The target was the small subunit of bacterial exodeoxyribonuclease 7: MAQPTFETAFKQLEKIVAELESGDPPLETAIRKFEEGMRLARLCSRKLDETEKRISKLMEADDGRIEEQPLESPEAMDGSES

The starting binder was an antibody Fv: VH: DVQLQESGPGLVKPSQSLSLTCSVTGYSITSGGDYNWIRQFPGNKLEWMGYIDFVGDLKYNPSLKNRVSITRDTSKNQFFLKLNSVTAEDTARYYCTRDANDIEYWGQGTLVTVSA VL: DIVMTQSQKFMSTSVGDRVSITCKASQNDDIFVAWYQQKPGQSPKLLIYSITLRYTGVPDRFTGSGSGTDFTLTINNMKSEDLADYFCQQDNEDSITFGAGTKLELK

In silico complex, binder last:
Amino acid sequence: MAQPTFETAFKQLEKIVAELESGDPPLETAIRKFEEGMRLARLCSRKLDETEKRISKLMEADDGRIEEQPLESPEAMDGSES
Amino acid sequence: DVQLQESGPGLVKPSQSLSLTCSVTGYSITSGGDYNWIRQFPGNKLEWMGYIDFVGDLKYNPSLKNRVSITRDTSKNQFFLKLNSVTAEDTARYYCTRDANDIEYWGQGTLVTVSA
Amino acid sequence: DIVMTQSQKFMSTSVGDRVSITCKASQNDDIFVAWYQQKPGQSPKLLIYSITLRYTGVPDRFTGSGSGTDFTLTINNMKSEDLADYFCQQDNEDSITFGAGTKLELK
């Protein structure tokens, strides 16, 4: 299944958090938005893990060994960069 | 500009293995995305079989009970399906697909018939 | 496995109508849902992914919605070119499963 980019999912998540922090939505709507926010947070986490996986594979292939390096969540984060 | 094309034998005998190739043009299979096999049975039911991703990691449909194997040849920009121990119930149109951010491509599909 | 149920195999409609095709998941497992259109002799075409996002080139009369276990594809102002089979698909990270399809027909 095609998925949104990290940036799109994160912007949607930021919007939901702002709506929930405002306290404006009725309870039933707030629960649905919270569930959507949790789903988006998991999607963002998966995309970060995929980016770390790509970076780790590239570092392994480049020098023929596995190096322990801190991974950031850079703009080169998913397979659509190609 | 990206195209996927399935190829392989259209007829396979029961108990043998089904083997298919997906040839990808216009994009390197190592540059991103998930590369799937999906089949459509007579009566139109769709079933996802598994994928290989751009780094070579695999995920399989657990309902296929380890009968499925997906591999790739990055030098030919191809990925492959092998389905072991086939029966007539494996008769279907087999599609290869590519999934990426905001993008999904399908091949035209190839019909595979399992018959004595 | 999560079973995706499209309870109506056929739906009769008229040009200009608003049509809602439903899909119910067997579990509330924080799934993402896509919708596909398929015409005879063609591969499935992605319409909606991530529950609500329209795929590139899909007209804005197609909308996706849902939460929990209940998901809907809505076609506003139905056109004759919209007569097709429609499938829902779920993705819960562990597996991908499809509904059995709904065929949209003219009255």
């Amino acid at each position: 299944m095609a998925q949104p980019t990290f940036e799109t999912a994160f912007k949607q998540l930021e919007k939901i958090v702002a709506e929930l922090e405002s306290g404006d939505p009725p309870l039933e709507t707030a629960i649905r938005k919270f569930e959507e926010g949790m789903r988006l947070a998991r999607l963002c986490s998966r995309k970060l893990d995929e980016t770390e996986k790509r970076i780790s594979k590239l570092m392994e292939a480049d020098d023929g060994r596995i190096e322990e390096q801190p991974l950031e969540s850079p703009e080169a984060m998913d397979g659509s960069e190609s | 500009d990206v195209q996927l094309q399935e190829s392989g034998p259209g007829l396979v005998k029961p108990s043998q293995s089904l083997s298919l190739t997906c040839s990808v043009t216009g994009y390197s299979i190592t540059s991103g995305g998930d590369y799937n096999w999906i089949r459509q049975f007579p009566g139109n039911k769709l079933e996802w079989m598994g994928y290989i991703d751009f780094v070579g990691d695999l995920k399989y449909n657990p309902s296929l009970k380890n009968r499925v194997s997906i591999t790739r040849d990055t030098s030919k920009n191809q990925f492959f399906l092998k389905l072991n121990s086939v029966t007539a119930e494996d008769t279907a149109r087999y599609y290869c697909t590519r999934d990426a951010n905001d993008i999904e491509y399908w091949g035209q599909g190839t019909l595979v018939t399992v018959s004595a | 496995d999560i079973v995706m149920t499209q309870s109506q195999k056929f739906m009769s409609t008229s040009v200009g109508d608003r049509v809602s095709i439903t899909c119910k998941a067997s579990q509330n497992d924080d799934i993402f849902v896509a919708w596909y259109q398929q015409k005879p002799g063609q591969s499935p075409k992605l319409l909606i992914y991530s529950i609500t996002l329209r795929y590139t080139g899909v007209p804005d009369r197609f909308t996706g919605s849902g939460s929990g276990t209940d998901f809907t594809l809505t076609i506003n102002n139905m056109k004759s070119e919209d007569l097709a089979d429609y499938f829902c698909q779920q993705d819960n990270e562990d597996s991908i499963t499809f509904g059995a399809g709904t065929k949209l027909e003219l009255k």

All structures and binding outcomes here came from computation, not measurement. Numbering is sequential along each chain; binder residues are labelled heavy or light, and unlabelled residues belong to the target.

The site combined the target's N-terminal loop, Met1 to Thr5, with a basic helical surface carrying Arg39, Arg42, Arg46, Lys53 and Arg54. Heavy CDR3 and several light residues surrounded the loop, while acidic residues from both chains met the helix. The starting design was the first reference, a role that passed to the best design so far.

## Round 1: heavy 103

Glycine in place of heavy Ile103 scored below the reference. The isoleucine had only grazed Ala2, yet the variant could not be placed reliably on the target. Contacts did not explain this; glycine may have made the loop too flexible.

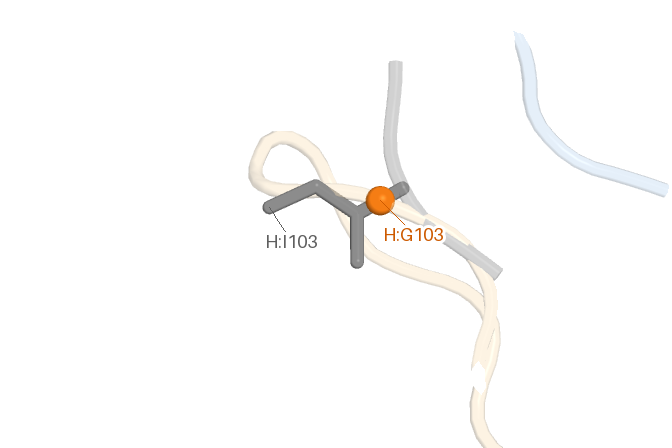
Glycine (orange) in place of heavy Ile103 (gray), overlaid on the earlier pose, with no target residue (blue in the close-ups) near enough to draw. Here and below, any dashes link polar atoms that lie close in one sampled model; only those that persist from model to model count as bonds in the text.

## Round 2: heavy 57, light 91

Serine in place of heavy Asp57, with tyrosine in place of light Asp91, reduced predicted binding. The first aspartate had formed a salt bridge with Lys53, and the second had rested against Met1. No dependable pose emerged, so lost charge and added bulk both remained possible causes.

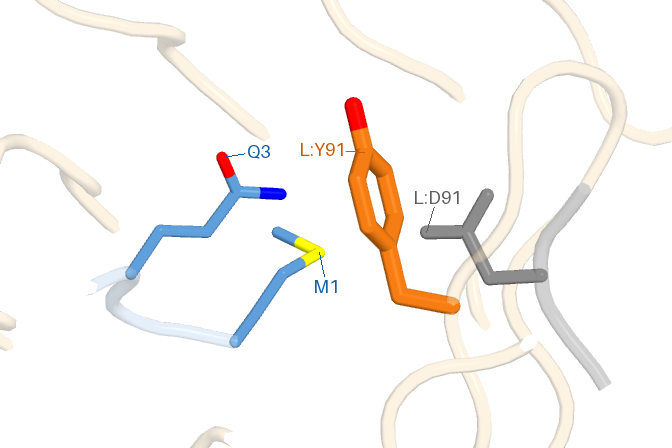
Tyrosine in place of light Asp91, with target Met1 and Gln3.

## Round 3: light 50

With isoleucine in place of light Ser50, the modelled interface improved, and this became the reference. Both side chains lay against Pro4, whose nonpolar ring may have suited isoleucine. The pose also shifted: heavy Asp102 gained contact with Pro4 and hydrogen bonds to Thr5, while heavy Asp99 and heavy Asn101 lost hydrogen bonds to Met1 and Lys47, respectively.

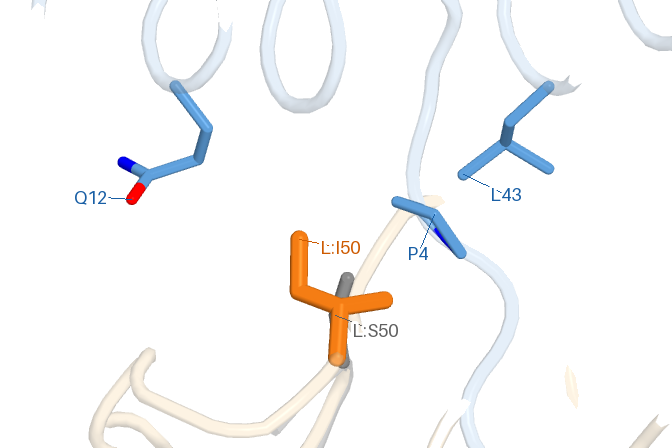
Isoleucine in place of light Ser50, the old binder overlaid on the new pose, with target Pro4, Gln12 and Leu43.

## Round 4: light 89

Tryptophan in place of light Gln89 was disfavored by the calculation. It kept contact with Met1 but lacked glutamine's hydrogen bond to that residue's backbone. Heavy Glu104 gained such a bond, apparently too little to offset the lost amide or the added bulk.

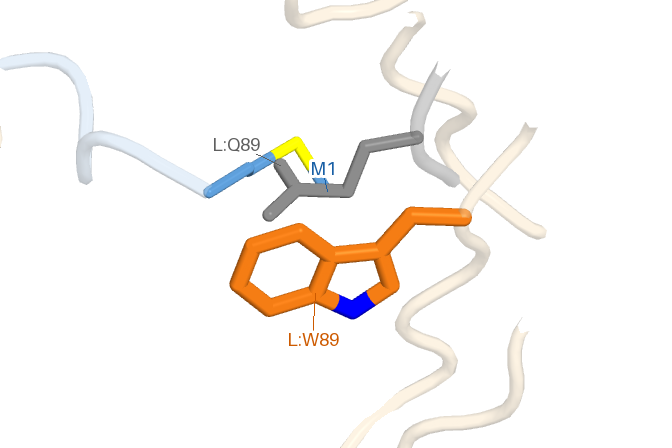
Tryptophan in place of light Gln89, with target Met1.

## Round 5: heavy 34 and 104, light 89 and 91

This round put tyrosine in place of heavy Asp34, tryptophan in place of heavy Glu104, leucine in place of light Gln89 and serine in place of light Asp91. It scored far below the reference. The old residues had supplied, in order, a salt bridge to Arg54 and hydrogen bonds to Ala2, Met1 and Gln3. The variant had no reliable pose, perhaps because so many polar anchors changed together.

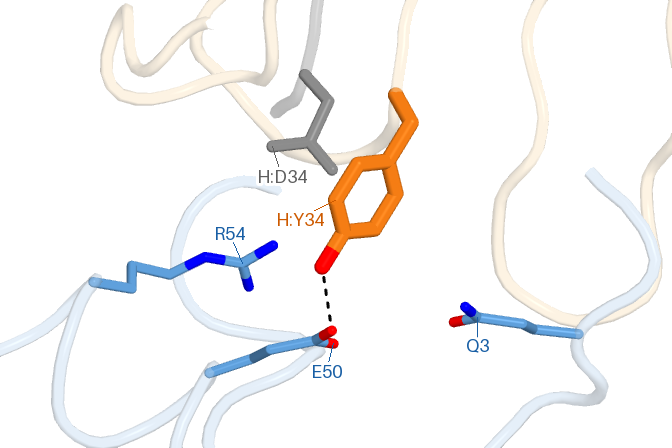
Tyrosine in place of heavy Asp34, with target Gln3, Glu50 and Arg54.

## Round 6: heavy 54, light 30

Leucine in place of heavy Phe54, with asparagine in place of light Asp30, was predicted to diminish binding. Leucine preserved the contact with Arg54, but neutral asparagine lost the salt bridges to Arg42 and Arg46, the likelier cost. In the shifted pose, light Asp29 paired with Arg39, while light Tyr49 left Ala2 and Pro4.

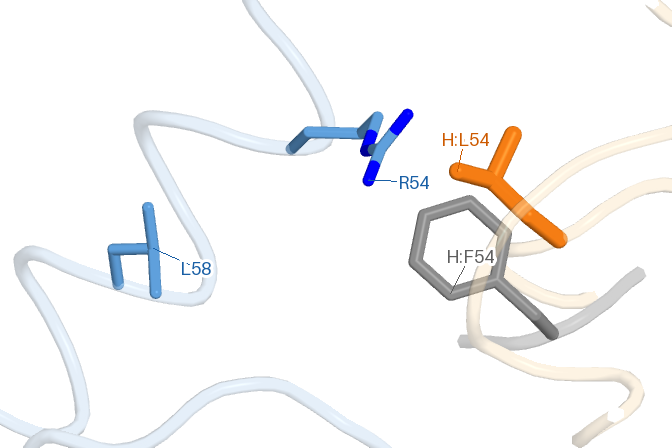
Leucine in place of heavy Phe54, with target Arg54 and Leu58.

## Round 7: heavy 57 and 103, light 50 and 51

The mutations were isoleucine in place of heavy Asp57, glutamate in place of heavy Ile103, serine in place of light Ile50 and aspartate in place of light Ile51. Predicted binding was improved, and all four were carried forward, undoing round 3.

Light Ile51 had only brushed Arg39; in the new pose, aspartate formed a salt bridge with it, despite the like charge of nearby Glu36. Light Ser50 kept the Pro4 contact and added a backbone hydrogen bond with Ala2. Heavy position 57 traded a salt bridge, by then with Lys57, for packing against Lys53 and Arg54, whose long side chains offer nonpolar surface. Heavy Glu103 made no lasting contact. No single mutation could be credited.

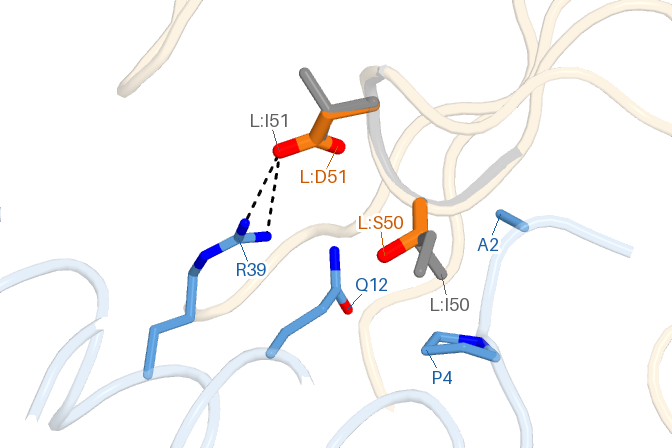
Serine in place of light Ile50 and aspartate in place of light Ile51, the old binder overlaid on the new pose, with target Ala2, Pro4, Gln12 and Arg39.

## Round 8: light 49

Leucine in place of light Tyr49 left predicted binding essentially unchanged, and the reference stood. This framework position kept Ala2 but lost Pro4, a loss possibly balanced by new contact between light Asp91 and Ala2.

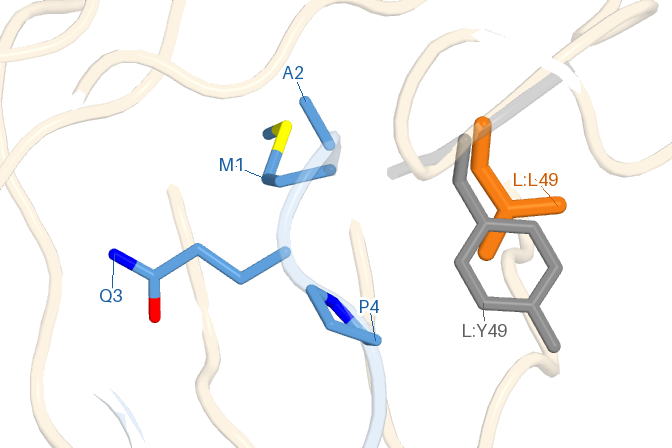
Leucine in place of light Tyr49, with target Met1 through Pro4.

## Round 9: heavy 102, light 93

Serine in place of heavy Asp102, with aspartate in place of light Glu93, was predicted to boost binding, and both entered the reference. The shorter light Asp93 retained the Arg46 salt bridge and added a hydrogen bond to Gln3, although it sat near acidic Glu50. Heavy Ser102 gave up hydrogen bonds to Thr5 and Thr8, and light Tyr55 gained contact with Met1. The gains presumably outweighed the losses, but neither mutation was tested alone.

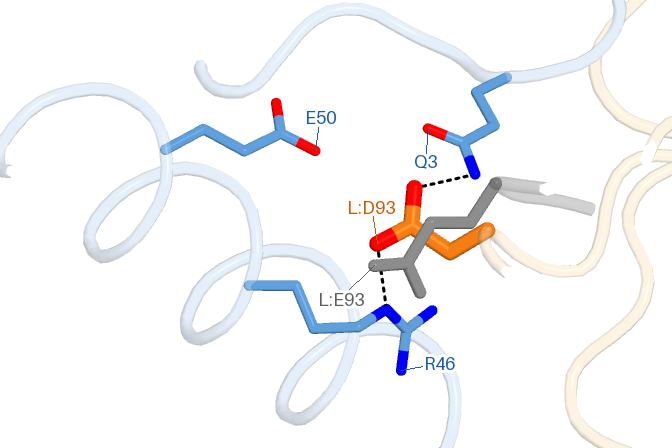
Aspartate in place of light Glu93, with target Gln3, Arg46 and Glu50.

## Round 10: light 30

With leucine in place of light Asp30, the modelled interface deteriorated. Leucine lay against Arg39 and Arg42 but could not reproduce the salt bridges to Arg42 and Arg46, and light Asp93 lost its bond to Gln3. This single mutation suggested that charge mattered more here than packing.

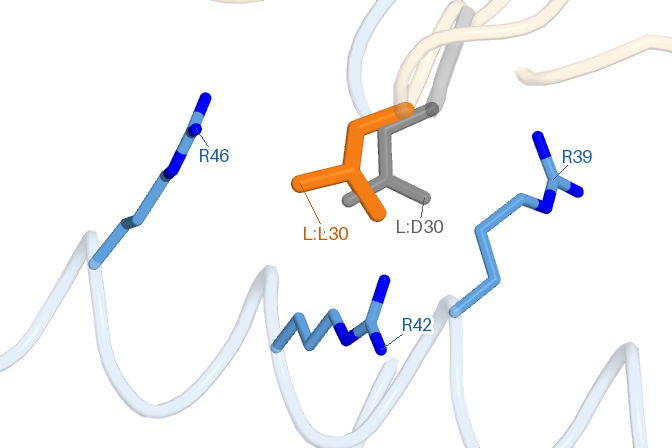
Leucine in place of light Asp30, with target Arg39, Arg42 and Arg46.

## Round 11: heavy 56, light 49, 51 and 93

Alanine in place of heavy Gly56, leucine in place of light Tyr49, tryptophan in place of light Asp51 and asparagine in place of light Asp93 greatly reduced predicted binding. Heavy position 56 made no stable contact either way, and the leucine had been neutral in round 8. Suspicion therefore fell on the lost salt bridges, from light position 51 to Arg39 and light position 93 to Arg46.

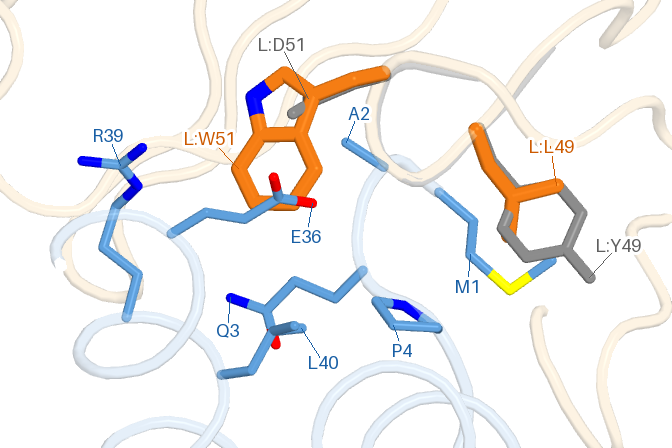
Leucine in place of light Tyr49 and tryptophan in place of light Asp51, the old binder overlaid on the new pose, with target residues including Ala2, Pro4 and Arg39.

## Round 12: heavy 30, light 34

Lysine in place of heavy Thr30, with leucine in place of light Ala34, was strongly disfavored by the calculation. Heavy position 30 stayed peripheral. Light Ala34 had touched Ala2; leucine reached Met1 too, but the pose moved, separating heavy Glu104 from Met1 and light Phe32 from Ala2. The larger side chain may have crowded the target's N-terminus.

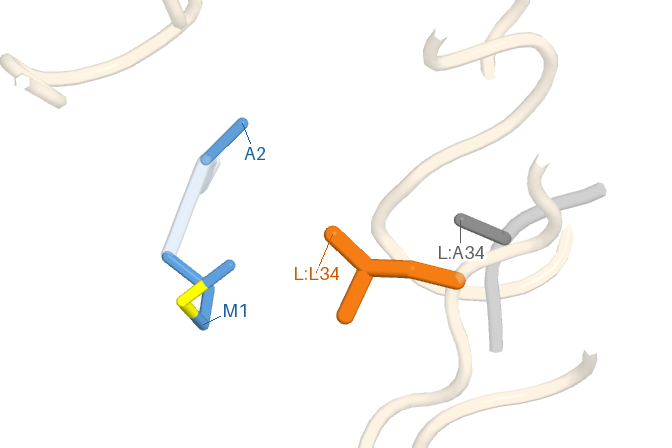
Leucine in place of light Ala34, with target Met1 and Ala2.

## Round 13: heavy 31 and 34, light 34 and 55

This variant carried glycine in place of heavy Ser31, tyrosine in place of heavy Asp34, glycine in place of light Ala34 and histidine in place of light Tyr55. It scored below the reference. Heavy Tyr34 exchanged the Arg54 salt bridge for packing there and hydrogen bonds to Glu50 and Arg54, while heavy position 31 stayed marginal. Light Gly34 scarcely reached Ala2, and light His55 lost Met1. Either lost charge or looser packing could have been responsible.

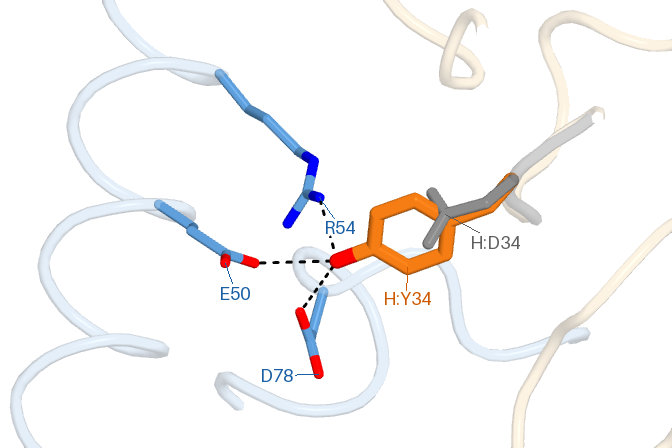
Tyrosine in place of heavy Asp34, with target Glu50, Arg54 and Asp78.

## Round 14: heavy 28, light 30, 49 and 93

Proline in place of heavy Ser28, glycine in place of light Asp30, isoleucine in place of light Tyr49 and serine in place of light Asp93 were together predicted to diminish binding. Heavy position 28 remained outside the interface, and light Ile49 only skimmed the N-terminal loop. Both aspartates' salt bridges disappeared. Light Ser93 hydrogen-bonded to Gln3 and Arg46, and light Asp94 paired with Arg46 in the shifted pose, but these apparently did not compensate.

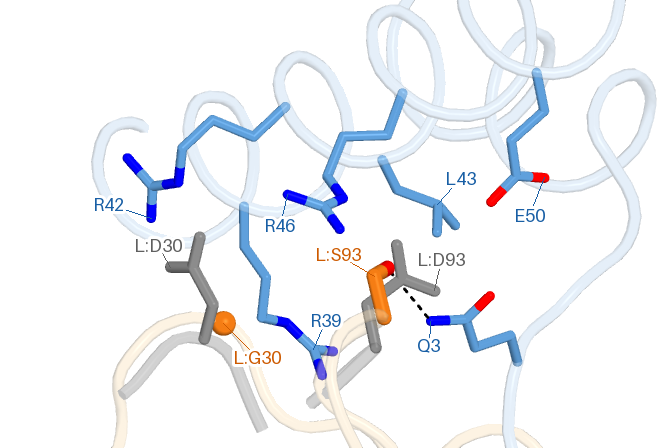
Serine in place of light Asp93 and glycine in place of light Asp30, with target residues including Gln3, Arg39, Arg42 and Arg46.

## Round 15: heavy 99 and 104, light 30 and 93

With valine in place of heavy Asp99, isoleucine in place of heavy Glu104, lysine in place of light Asp30 and asparagine in place of light Asp93, the modelled interface deteriorated sharply. Heavy Val99 still touched Met1, but heavy Ile104 lost both packing and a hydrogen bond there. Both light positions lost their salt bridges, and lysine put a positive charge against Arg42. Removing four acids probably spoiled the electrostatic match to this basic site.

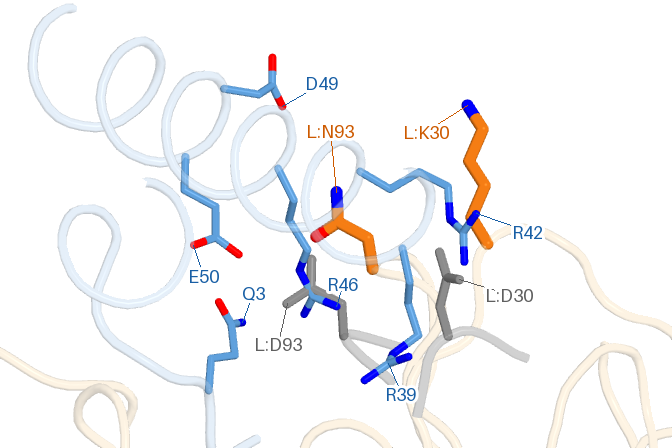
Asparagine in place of light Asp93 and lysine in place of light Asp30, with target residues including Gln3, Arg42 and Arg46.

## Round 16: light 51 and 89

Tyrosine in place of light Asp51, with methionine in place of light Gln89, scored far below the reference. Tyrosine lost the Arg39 salt bridge and found no stable partner. Methionine nestled against Met1 and Ala2 without glutamine's hydrogen bond to the Met1 backbone, and light Tyr36 lost its own as the pose moved. Added packing seemed a poor substitute for these polar contacts.

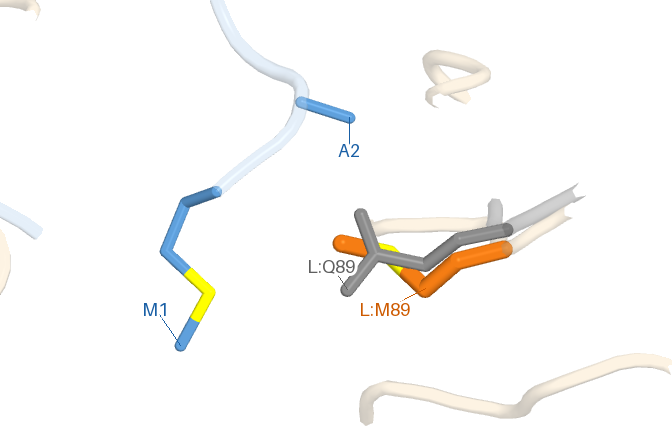
Methionine in place of light Gln89, with target Met1 and Ala2.

## The resulting design

The best design overall came from round 9: VH: DVQLQESGPGLVKPSQSLSLTCSVTGYSITSGGDYNWIRQFPGNKLEWMGYIDFVGILKYNPSLKNRVSITRDTSKNQFFLKLNSVTAEDTARYYCTRDANSEEYWGQGTLVTVSA VL: DIVMTQSQKFMSTSVGDRVSITCKASQNDDIFVAWYQQKPGQSPKLLIYSDTLRYTGVPDRFTGSGSGTDFTLTINNMKSEDLADYFCQQDNDDSITFGAGTKLELK

It scored far above the start, with a confidently predicted interface. Its new residues were heavy Ile57, heavy Ser102, heavy Glu103, light Asp51 and light Asp93.

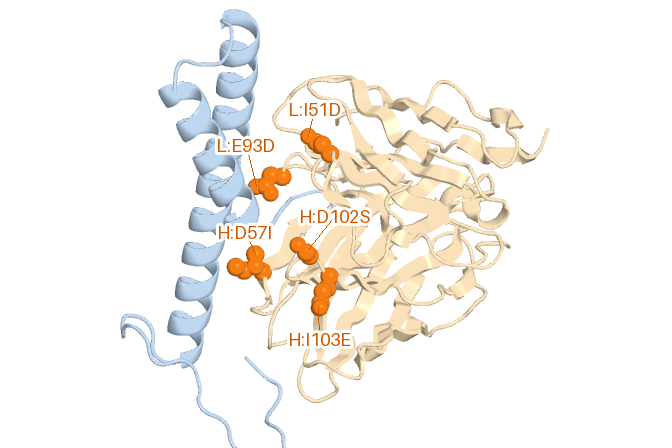
The whole final complex, with the target pale blue, the binder pale orange and side chains that differ from the start as orange spheres.

Along the target's helix, the predictions favored aspartates facing arginines: light Asp51 at Arg39, light Asp30 at Arg42 and Arg46, light Asp93 at Arg46, and heavy Asp34 and heavy Asp53 at Arg54. The evidence was clearest for light Asp30, the only one mutated alone. Nonpolar side chains at heavy positions 54, 55 and 57 covered the surface around Arg54, and aromatic light Phe32 spanned helix and loop.

Around the target's N-terminus, they favored hydrogen bonding from light Gln89, light Tyr36, light Asp91 and heavy Glu104, with small light Ala34 beside Ala2 and light Tyr55 against Met1. Light position 49 tolerated leucine. The changes to avoid, judging mostly from combined mutations, were neutralizing or reversing the acids that faced arginines, putting bulky or nonpolar replacements at light positions 34 and 89, and placing glycine at heavy position 103.